User: The target is an archaeal HNH endonuclease, possibly just one domain, and the binder is a nanobody. How does the starting design sit?

Target: MSISLKQLEKAIKKSYCRESCHYKFLWDDKSLPDSAGHCRVVSLIVNDYFGGDILYSNVKGNPKWDHYWNRLDNGKEVDFTMDQFPKNVKFVKFKIISRKDVLSSKRTQKGYRILKKRLFKIL

Starting nanobody: QVQLVETGGGLVQAGGSLRLSCATSGFTFSMSSAGWYRQAPGKERELVASISFDGVTYYADSVKGRFTISRDNAKNTISLEMNSLKPDDTAVYYCNIRLGLSGDDNNWGQGTQVTVSS

The two are predicted to dock like this:
Amino acid sequence: MSISLKQLEKAIKKSYCRESCHYKFLWDDKSLPDSAGHCRVVSLIVNDYFGGDILYSNVKGNPKWDHYWNRLDNGKEVDFTMDQFPKNVKFVKFKIISRKDVLSSKRTQKGYRILKKRLFKIL
Amino acid sequence: QVQLVETGGGLVQAGGSLRLSCATSGFTFSMSSAGWYRQAPGKERELVASISFDGVTYYADSVKGRFTISRDNAKNTISLEMNSLKPDDTAVYYCNIRLGLSGDDNNWGQGTQVTVSS
Repeated sequence: MSISLKQLEKAIKKSYCRESCHYKFLWDDKSLPDSAGHCRVVSLIVNDYFGGDILYSNVKGNPKWDHYWNRLDNGKEVDFTMDQFPKNVKFVKFKIISRKDVLSSKRTQKGYRILKKRLFKIL
Repeated sequence: QVQLVETGGGLVQAGGSLRLSCATSGFTFSMSSAGWYRQAPGKERELVASISFDGVTYYADSVKGRFTISRDNAKNTISLEMNSLKPDDTAVYYCNIRLGLSGDDNNWGQGTQVTVSS
């Protein structure tokens, strides 16, 4: 399948739902953008379409606030869920994390399956 | 260590007002989103009001127009001004701060009791 990063981002934004969000209380809080609670699932989907590495880090100063995003084979970093953070956010040194580790939780497995199904209907 | 301390609850007559405060420490508050929740006996804890790091607010329909959430990043506090209180607002009120998506939800405080009599 040949789609652009921009096309994938638009489709992902149309696909968010309560059931794909990692925590239902984040979705229910409408002061937050829809991307909140989706960084794990989105990182898996970007990896599906474009390969590369999945990156993992924590917000500097808030060590329980983790974040997942992507680095493509050409070195480009891709982060479609960055809008959940202030513009001046800083992260500790990132690690590369395997798909297996990202999918280790049932919440992530469920959200990934749901978002993929919704994406298939749009793409 | 993340700490959240709720204060300002009490007993008031219907139609009265209260102001709740939540003091926070142990993390970078200005980057966090926050909310007030309540739990009445025999009911699930429900979101009452929230405020994002950039000031976007949300209110449950049952409190809209009567309650106002605010934050003070210099003092690391969140407040809930409650006006026109009704007996149905009787509950233990909790503040909560989003600390992370892999995070543990056990950063709830003891809460503060609000009792509204008619």

Advisor: Every structure and outcome here is computed, not measured. Numbering is sequential along each chain, with no antibody scheme.

The binder's CDR1 touches target Gly61, Asn62, Pro86 and Val89. CDR2 meets the target's loop at Asp29 to Ser31, while its Phe53 rests on target Gln84, Phe85 and Pro86. CDR3 lies against the target's helical Phe25 and Leu26 and forms backbone hydrogen bonds with target Tyr23 and Trp65.

User: What does Ser32Tyr + Ser52Asn do to the binder?

Advisor: It ranks far better and becomes the best design so far. In CDR1, Tyr32 keeps serine's hydrogen bond to target Asn62 and adds ring packing against target Trp65. In CDR2, Ser52 only grazes target Ser31, whereas the longer Asn52 packs against it and hydrogen-bonds to its backbone. Binder Thr28 loses its backbone bonds, but CDR3 gains contacts. Either change could account for the gain.

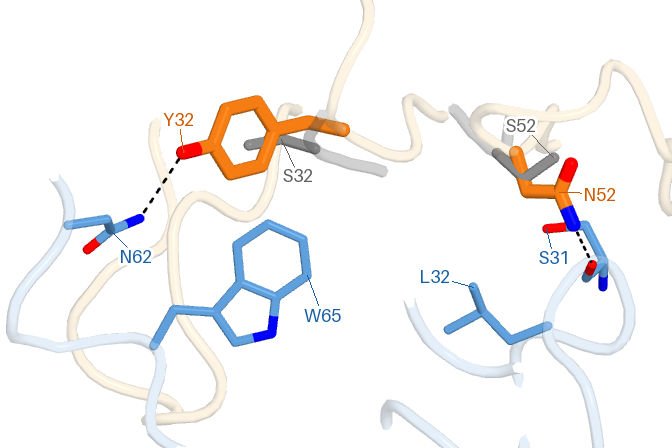
Ser32Tyr + Ser52Asn near target Ser31, Asn62 and Trp65, with old side chains gray, new ones orange and target residues blue. Here and below, any dashes link polar atoms that lie close in one sampled model; some don't hold up in repeat predictions, and the text doesn't count them.

User: And Val56Leu, in CDR2?

Advisor: It ranks worse, so valine stays. Both side chains only brush target Ser31, and the contacts do not explain the drop.

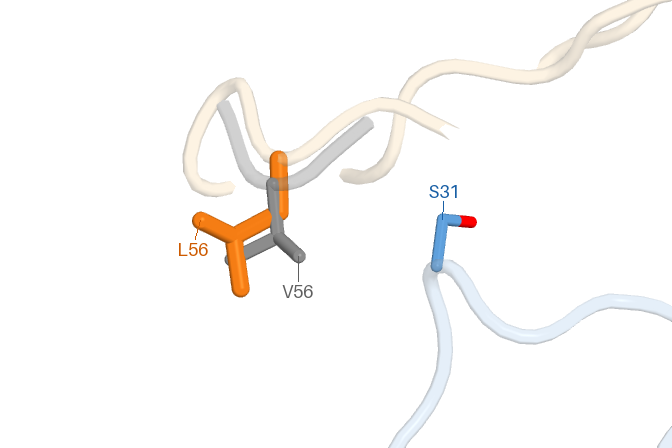
Val56Leu beside target Ser31.

User: What about Phe53Ala + Arg98Val + Ser102Ile?

Advisor: This is a far poorer predicted binder, with no reliable placement on the target. It removes the CDR2 ring lying on target Gln84 to Pro86, and the CDR3 arginine that packs on target Phe25 and pairs with Asp29. Those losses seem likelier causes than replacing the lightly engaged Ser102, but this step cannot separate them.

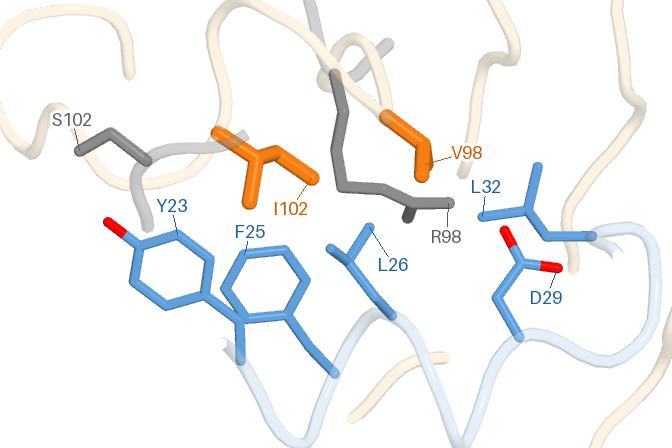
Arg98Val and Ser102Ile near target Tyr23, Phe25 and Asp29.

User: How does Ser50Tyr + Ile51Gln + Thr57His fare?

Advisor: It is far inferior by the score and yields no trustworthy pose. All three sit in CDR2. Ser50 hydrogen-bonds to target Asp29 and Ser31, while the other two only skim Ser31. Tyrosine may be too large for that close polar contact, though the blame could be shared.

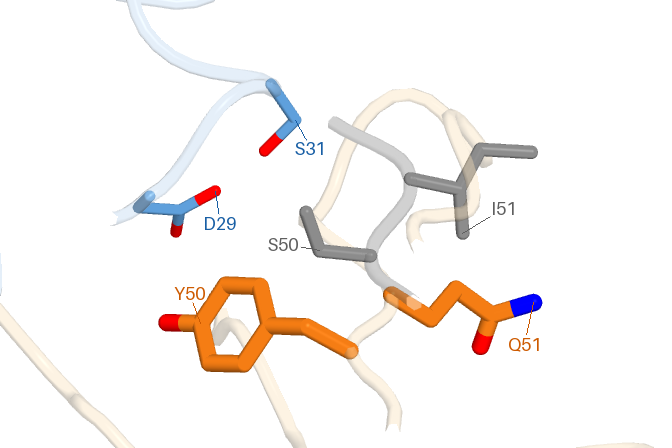
Ser50Tyr and Ile51Gln near target Asp29 and Ser31.

User: What happens with Leu101Val, in CDR3?

Advisor: The ranking is about level, and leucine stays. Leu101 packs against target Tyr23, Leu26 and Trp65. The shorter valine keeps the last two, suggesting that packing on Tyr23 is dispensable.

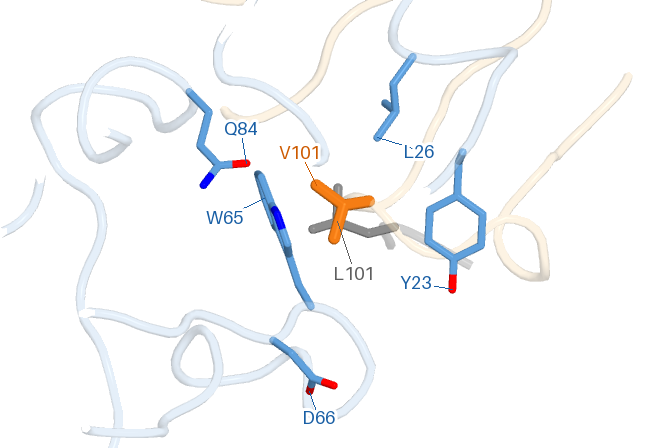
Leu101Val among target Tyr23, Leu26 and Trp65.

User: And Leu101Phe?

Advisor: It is predicted to strengthen binding and is carried forward. Phe101 still packs on target Leu26 and Trp65, and a backbone hydrogen bond to Tyr23 replaces the packing there. Binder Ser33 also gains a hydrogen bond to target Asp29. The ring may fit this hydrophobic patch in a way that settles the loop.

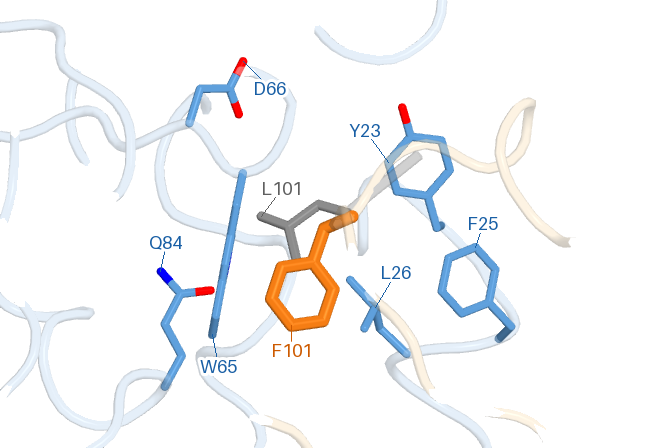
Leu101Phe among target Tyr23, Leu26 and Trp65.

User: What comes of Ser30Gly + Val56Ile + Asn106Thr?

Advisor: The combination ranks worse and is dropped. Position 30 in CDR1 has no lasting contact either way. Val56, which now packs on target Ser31, gives way to an isoleucine that hardly reaches it, and position 106 in CDR3 loses a faint touch on target Phe25. Binder Gly103 gains a backbone bond to target Tyr23, so the contacts offer no clear cause.

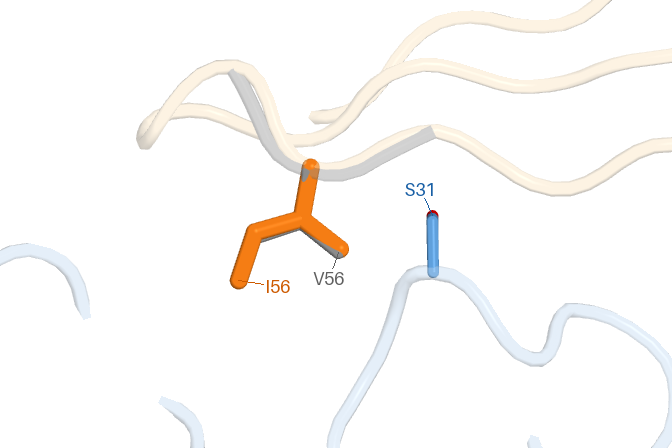
Val56Ile beside target Ser31.

User: How about Phe29Leu + Val56Ile + Ser102Gly?

Advisor: This is superior by the score and becomes the best design so far. Position 29 in CDR1 stays off the target, Ile56 again loosens contact with target Ser31, and Gly102 skims target Tyr23 and Phe25 where serine skims only Tyr23.

The larger shift is nearby: binder Leu99 now packs against target Leu26, Leu32 and Trp65. It gives up its backbone bond to target Asn62, while binder Phe101 leaves Leu26 and binder Ser33 loses its bond to Asp29. Glycine's flexibility might let CDR3 seat Leu99, but no change is isolated.

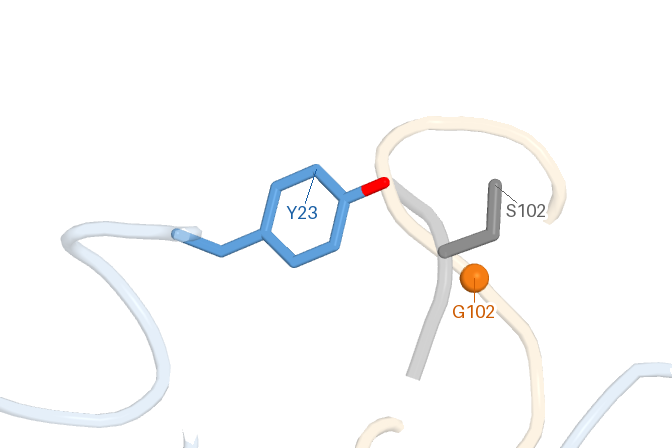
Ser102Gly beside target Tyr23.

User: What does Asp105Phe do?

Advisor: It is predicted to weaken binding. Asp105 in CDR3 has no persistent contact at this stage, and phenylalanine adds packing on target Phe25. That does not explain the decline, but it shows that an extra contact need not help.

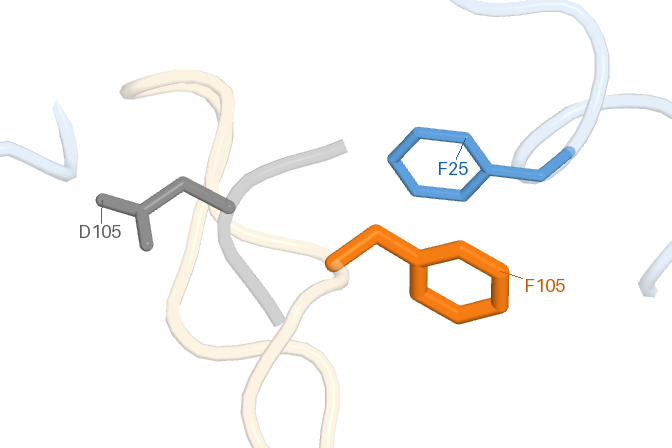
Asp105Phe near target Phe25, with the old binder laid onto the new pose.

User: And Ser33Arg + Phe53Tyr?

Advisor: The pair ranks far worse. Ser33 in CDR1 lightly touches target Asp29, Ser31 and Leu32; arginine forms a salt bridge with Asp29 and packs on Leu32. Tyr53 keeps target Phe85 and Pro86 but trades Gln84 for Trp65. The pose shifts, binder Tyr32 loses target Asn62 and Trp65, and binder Leu99 loses Leu26. The new salt bridge apparently cannot make up for that displacement, which either change might cause.

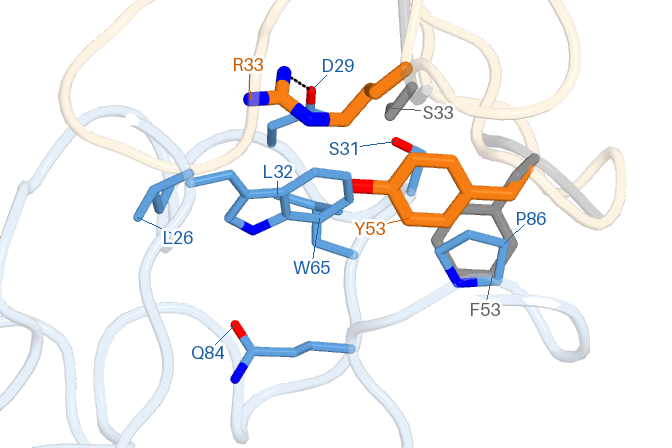
Ser33Arg + Phe53Tyr near target Asp29, Leu32, Trp65 and Pro86.

User: What about Gly103Asn, in CDR3?

Advisor: It makes a poorer predicted binder. The backbone of Gly103 hydrogen-bonds to target Tyr23, whereas asparagine merely brushes Tyr23 and Phe25. The bond may depend on a backbone shape that glycine adopts more easily.

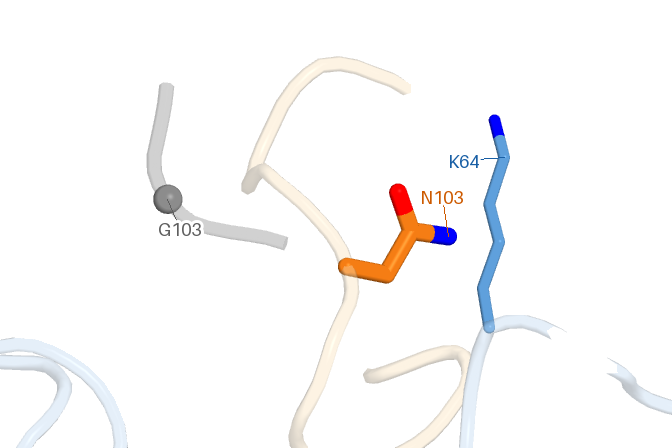
Gly103Asn with target Lys64, the old binder laid onto the new pose.

User: How does Gly100Asp fare?

Advisor: It is inferior by the score. Gly100 in CDR3 makes a backbone bond to target Asn62; aspartate instead packs against target Lys64 and forms a salt bridge with it. Binder Leu99 regains its bond to Asn62 but comes off target Leu26, Leu32 and Trp65. An exposed charge pair is probably worth less than that hydrophobic packing.

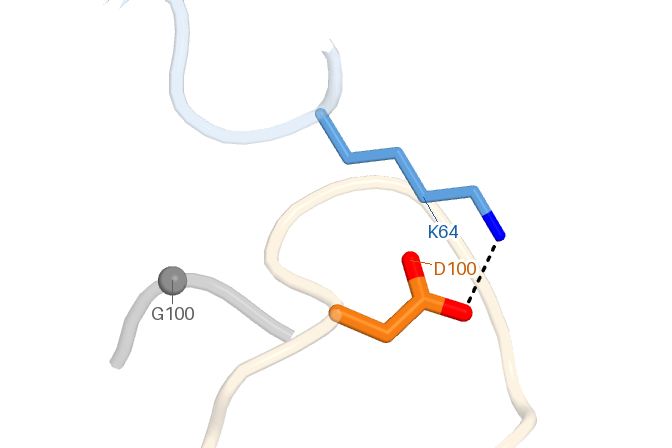
Gly100Asp beside target Lys64, with the old binder laid onto the new pose.

User: And Ser33Tyr?

Advisor: Predicted binding is far weaker. In place of serine's light touches, tyrosine packs on target Ser31, Leu32 and Pro33 and hydrogen-bonds to the backbone of Gln84. Yet binder Leu99 loses target Leu32, and binder Gly103 loses its bond to Tyr23. Together with the arginine variant, this suggests that bulk here disturbs neighbouring contacts.

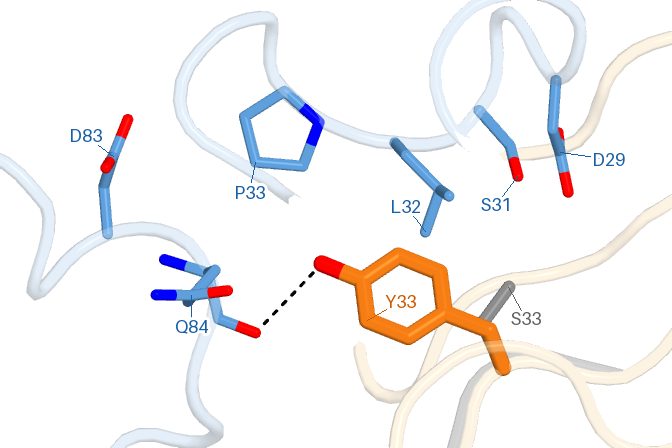
Ser33Tyr near target Ser31, Leu32, Pro33 and Gln84.

User: What happens with Ser50Asp + Asn52Gln + Gly100Pro?

Advisor: It ranks far worse, and no dependable pose emerges. Asp50 would put a negative charge where serine bonds to target Asp29. Gln52 lengthens a side chain already fitted to target Ser31, and Pro100 constrains the backbone that bonds to target Asn62. Any of these could be responsible.

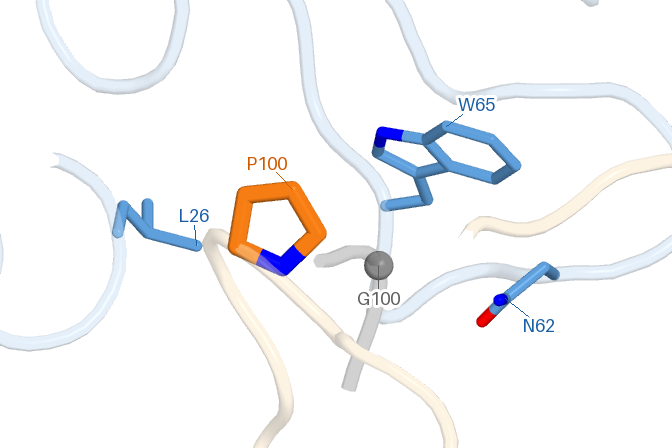
Gly100Pro near target Leu26, Asn62 and Trp65, with the variant laid onto the earlier design's pose.

User: What about Ile51Val?

Advisor: The ranking is essentially unchanged, and isoleucine stays. Either residue makes only glancing contact with target Ser31, so trimming this CDR2 side chain probably matters little to the interface.

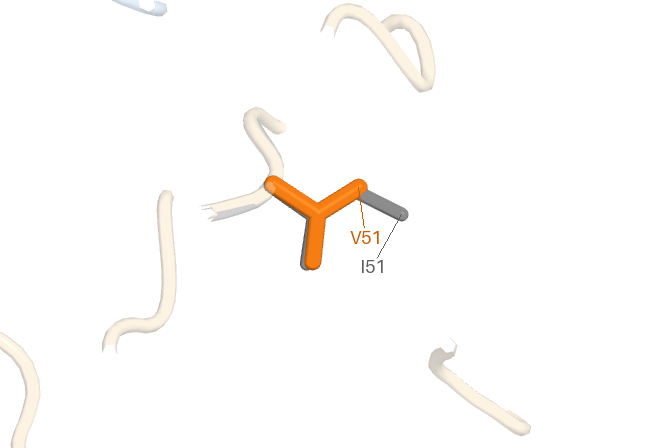
Ile51Val, with no target residue close enough to be drawn.

User: And Arg98Tyr?

Advisor: The result is a far poorer predicted binder. Tyrosine keeps arginine's packing on target Phe25, and also packs against and hydrogen-bonds to Asp29. However, neighbouring binder Leu99 loses target Leu26, Leu32 and Trp65. The rigid ring may reposition CDR3, and it also removes a positive charge near the acidic Asp29.

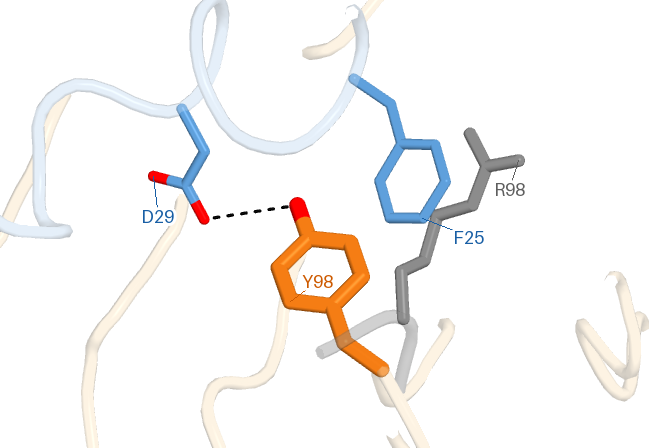
Arg98Tyr beside target Phe25 and Asp29.

User: What does Leu99Pro do?

Advisor: It ranks worse. Leucine spans target Leu26, Leu32 and Trp65, while proline keeps only Trp65, and binder Gly100 loses its bond to target Asn62. New contacts from binder Ser33 and Arg98 seem not to compensate for a shorter side chain and stiffer backbone.

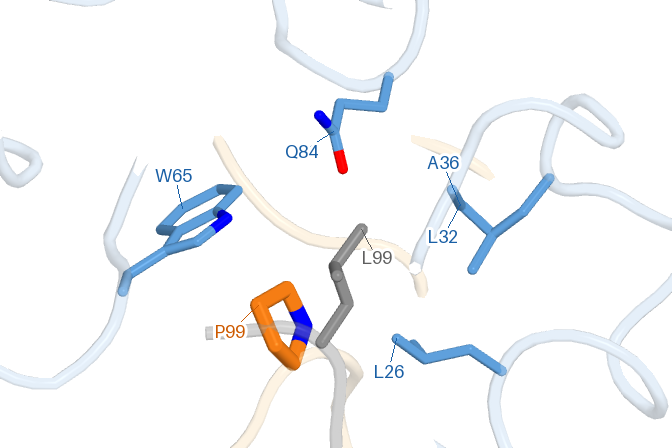
Leu99Pro among target Leu26, Leu32 and Trp65.

User: Which design is best overall?

Advisor: The one carrying Phe29Leu + Ser32Tyr + Ser52Asn + Val56Ile + Leu101Phe + Ser102Gly. It ranks far better than the start, and its interface is confidently predicted.

Final nanobody: QVQLVETGGGLVQAGGSLRLSCATSGFTLSMYSAGWYRQAPGKERELVASINFDGITYYADSVKGRFTISRDNAKNTISLEMNSLKPDDTAVYYCNIRLGFGGDDNNWGQGTQVTVSS

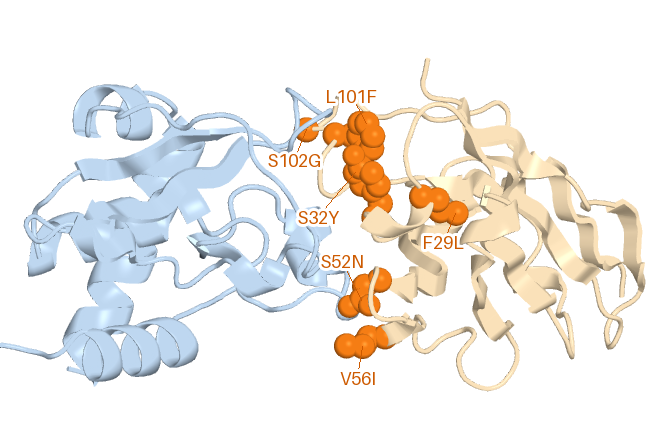
The whole final complex, target pale blue and binder pale orange, with side chains that differ from the start as orange spheres.

User: What does this target want from a binder?

Advisor: The predictions favor hydrophobic cover for target Leu26, Leu32 and Trp65, supplied by binder Leu99, with an aromatic Tyr32 that meets Trp65 and bonds to Asn62. Binder Met31 and Phe53 cover the area around target Pro86. At the target's Asp29 to Ser31 loop, they favor compact, neutral hydrogen-bonding residues, binder Ser50 and Asn52, flanked by Leu47 and Tyr58. Several of these preferences rest on grouped changes or on contacts alone.

In CDR3, they favor arginine at 98 against target Phe25, phenylalanine at 101, and glycines at 100 and 103 for backbone bonds to target Asn62 and Tyr23.

They disfavor bulk at binder position 33, aromatic replacements at 98 and 105, leucine at 56 and proline at 99. Above all, they disfavor new contacts, even salt bridges, that come at the expense of Leu99's packing.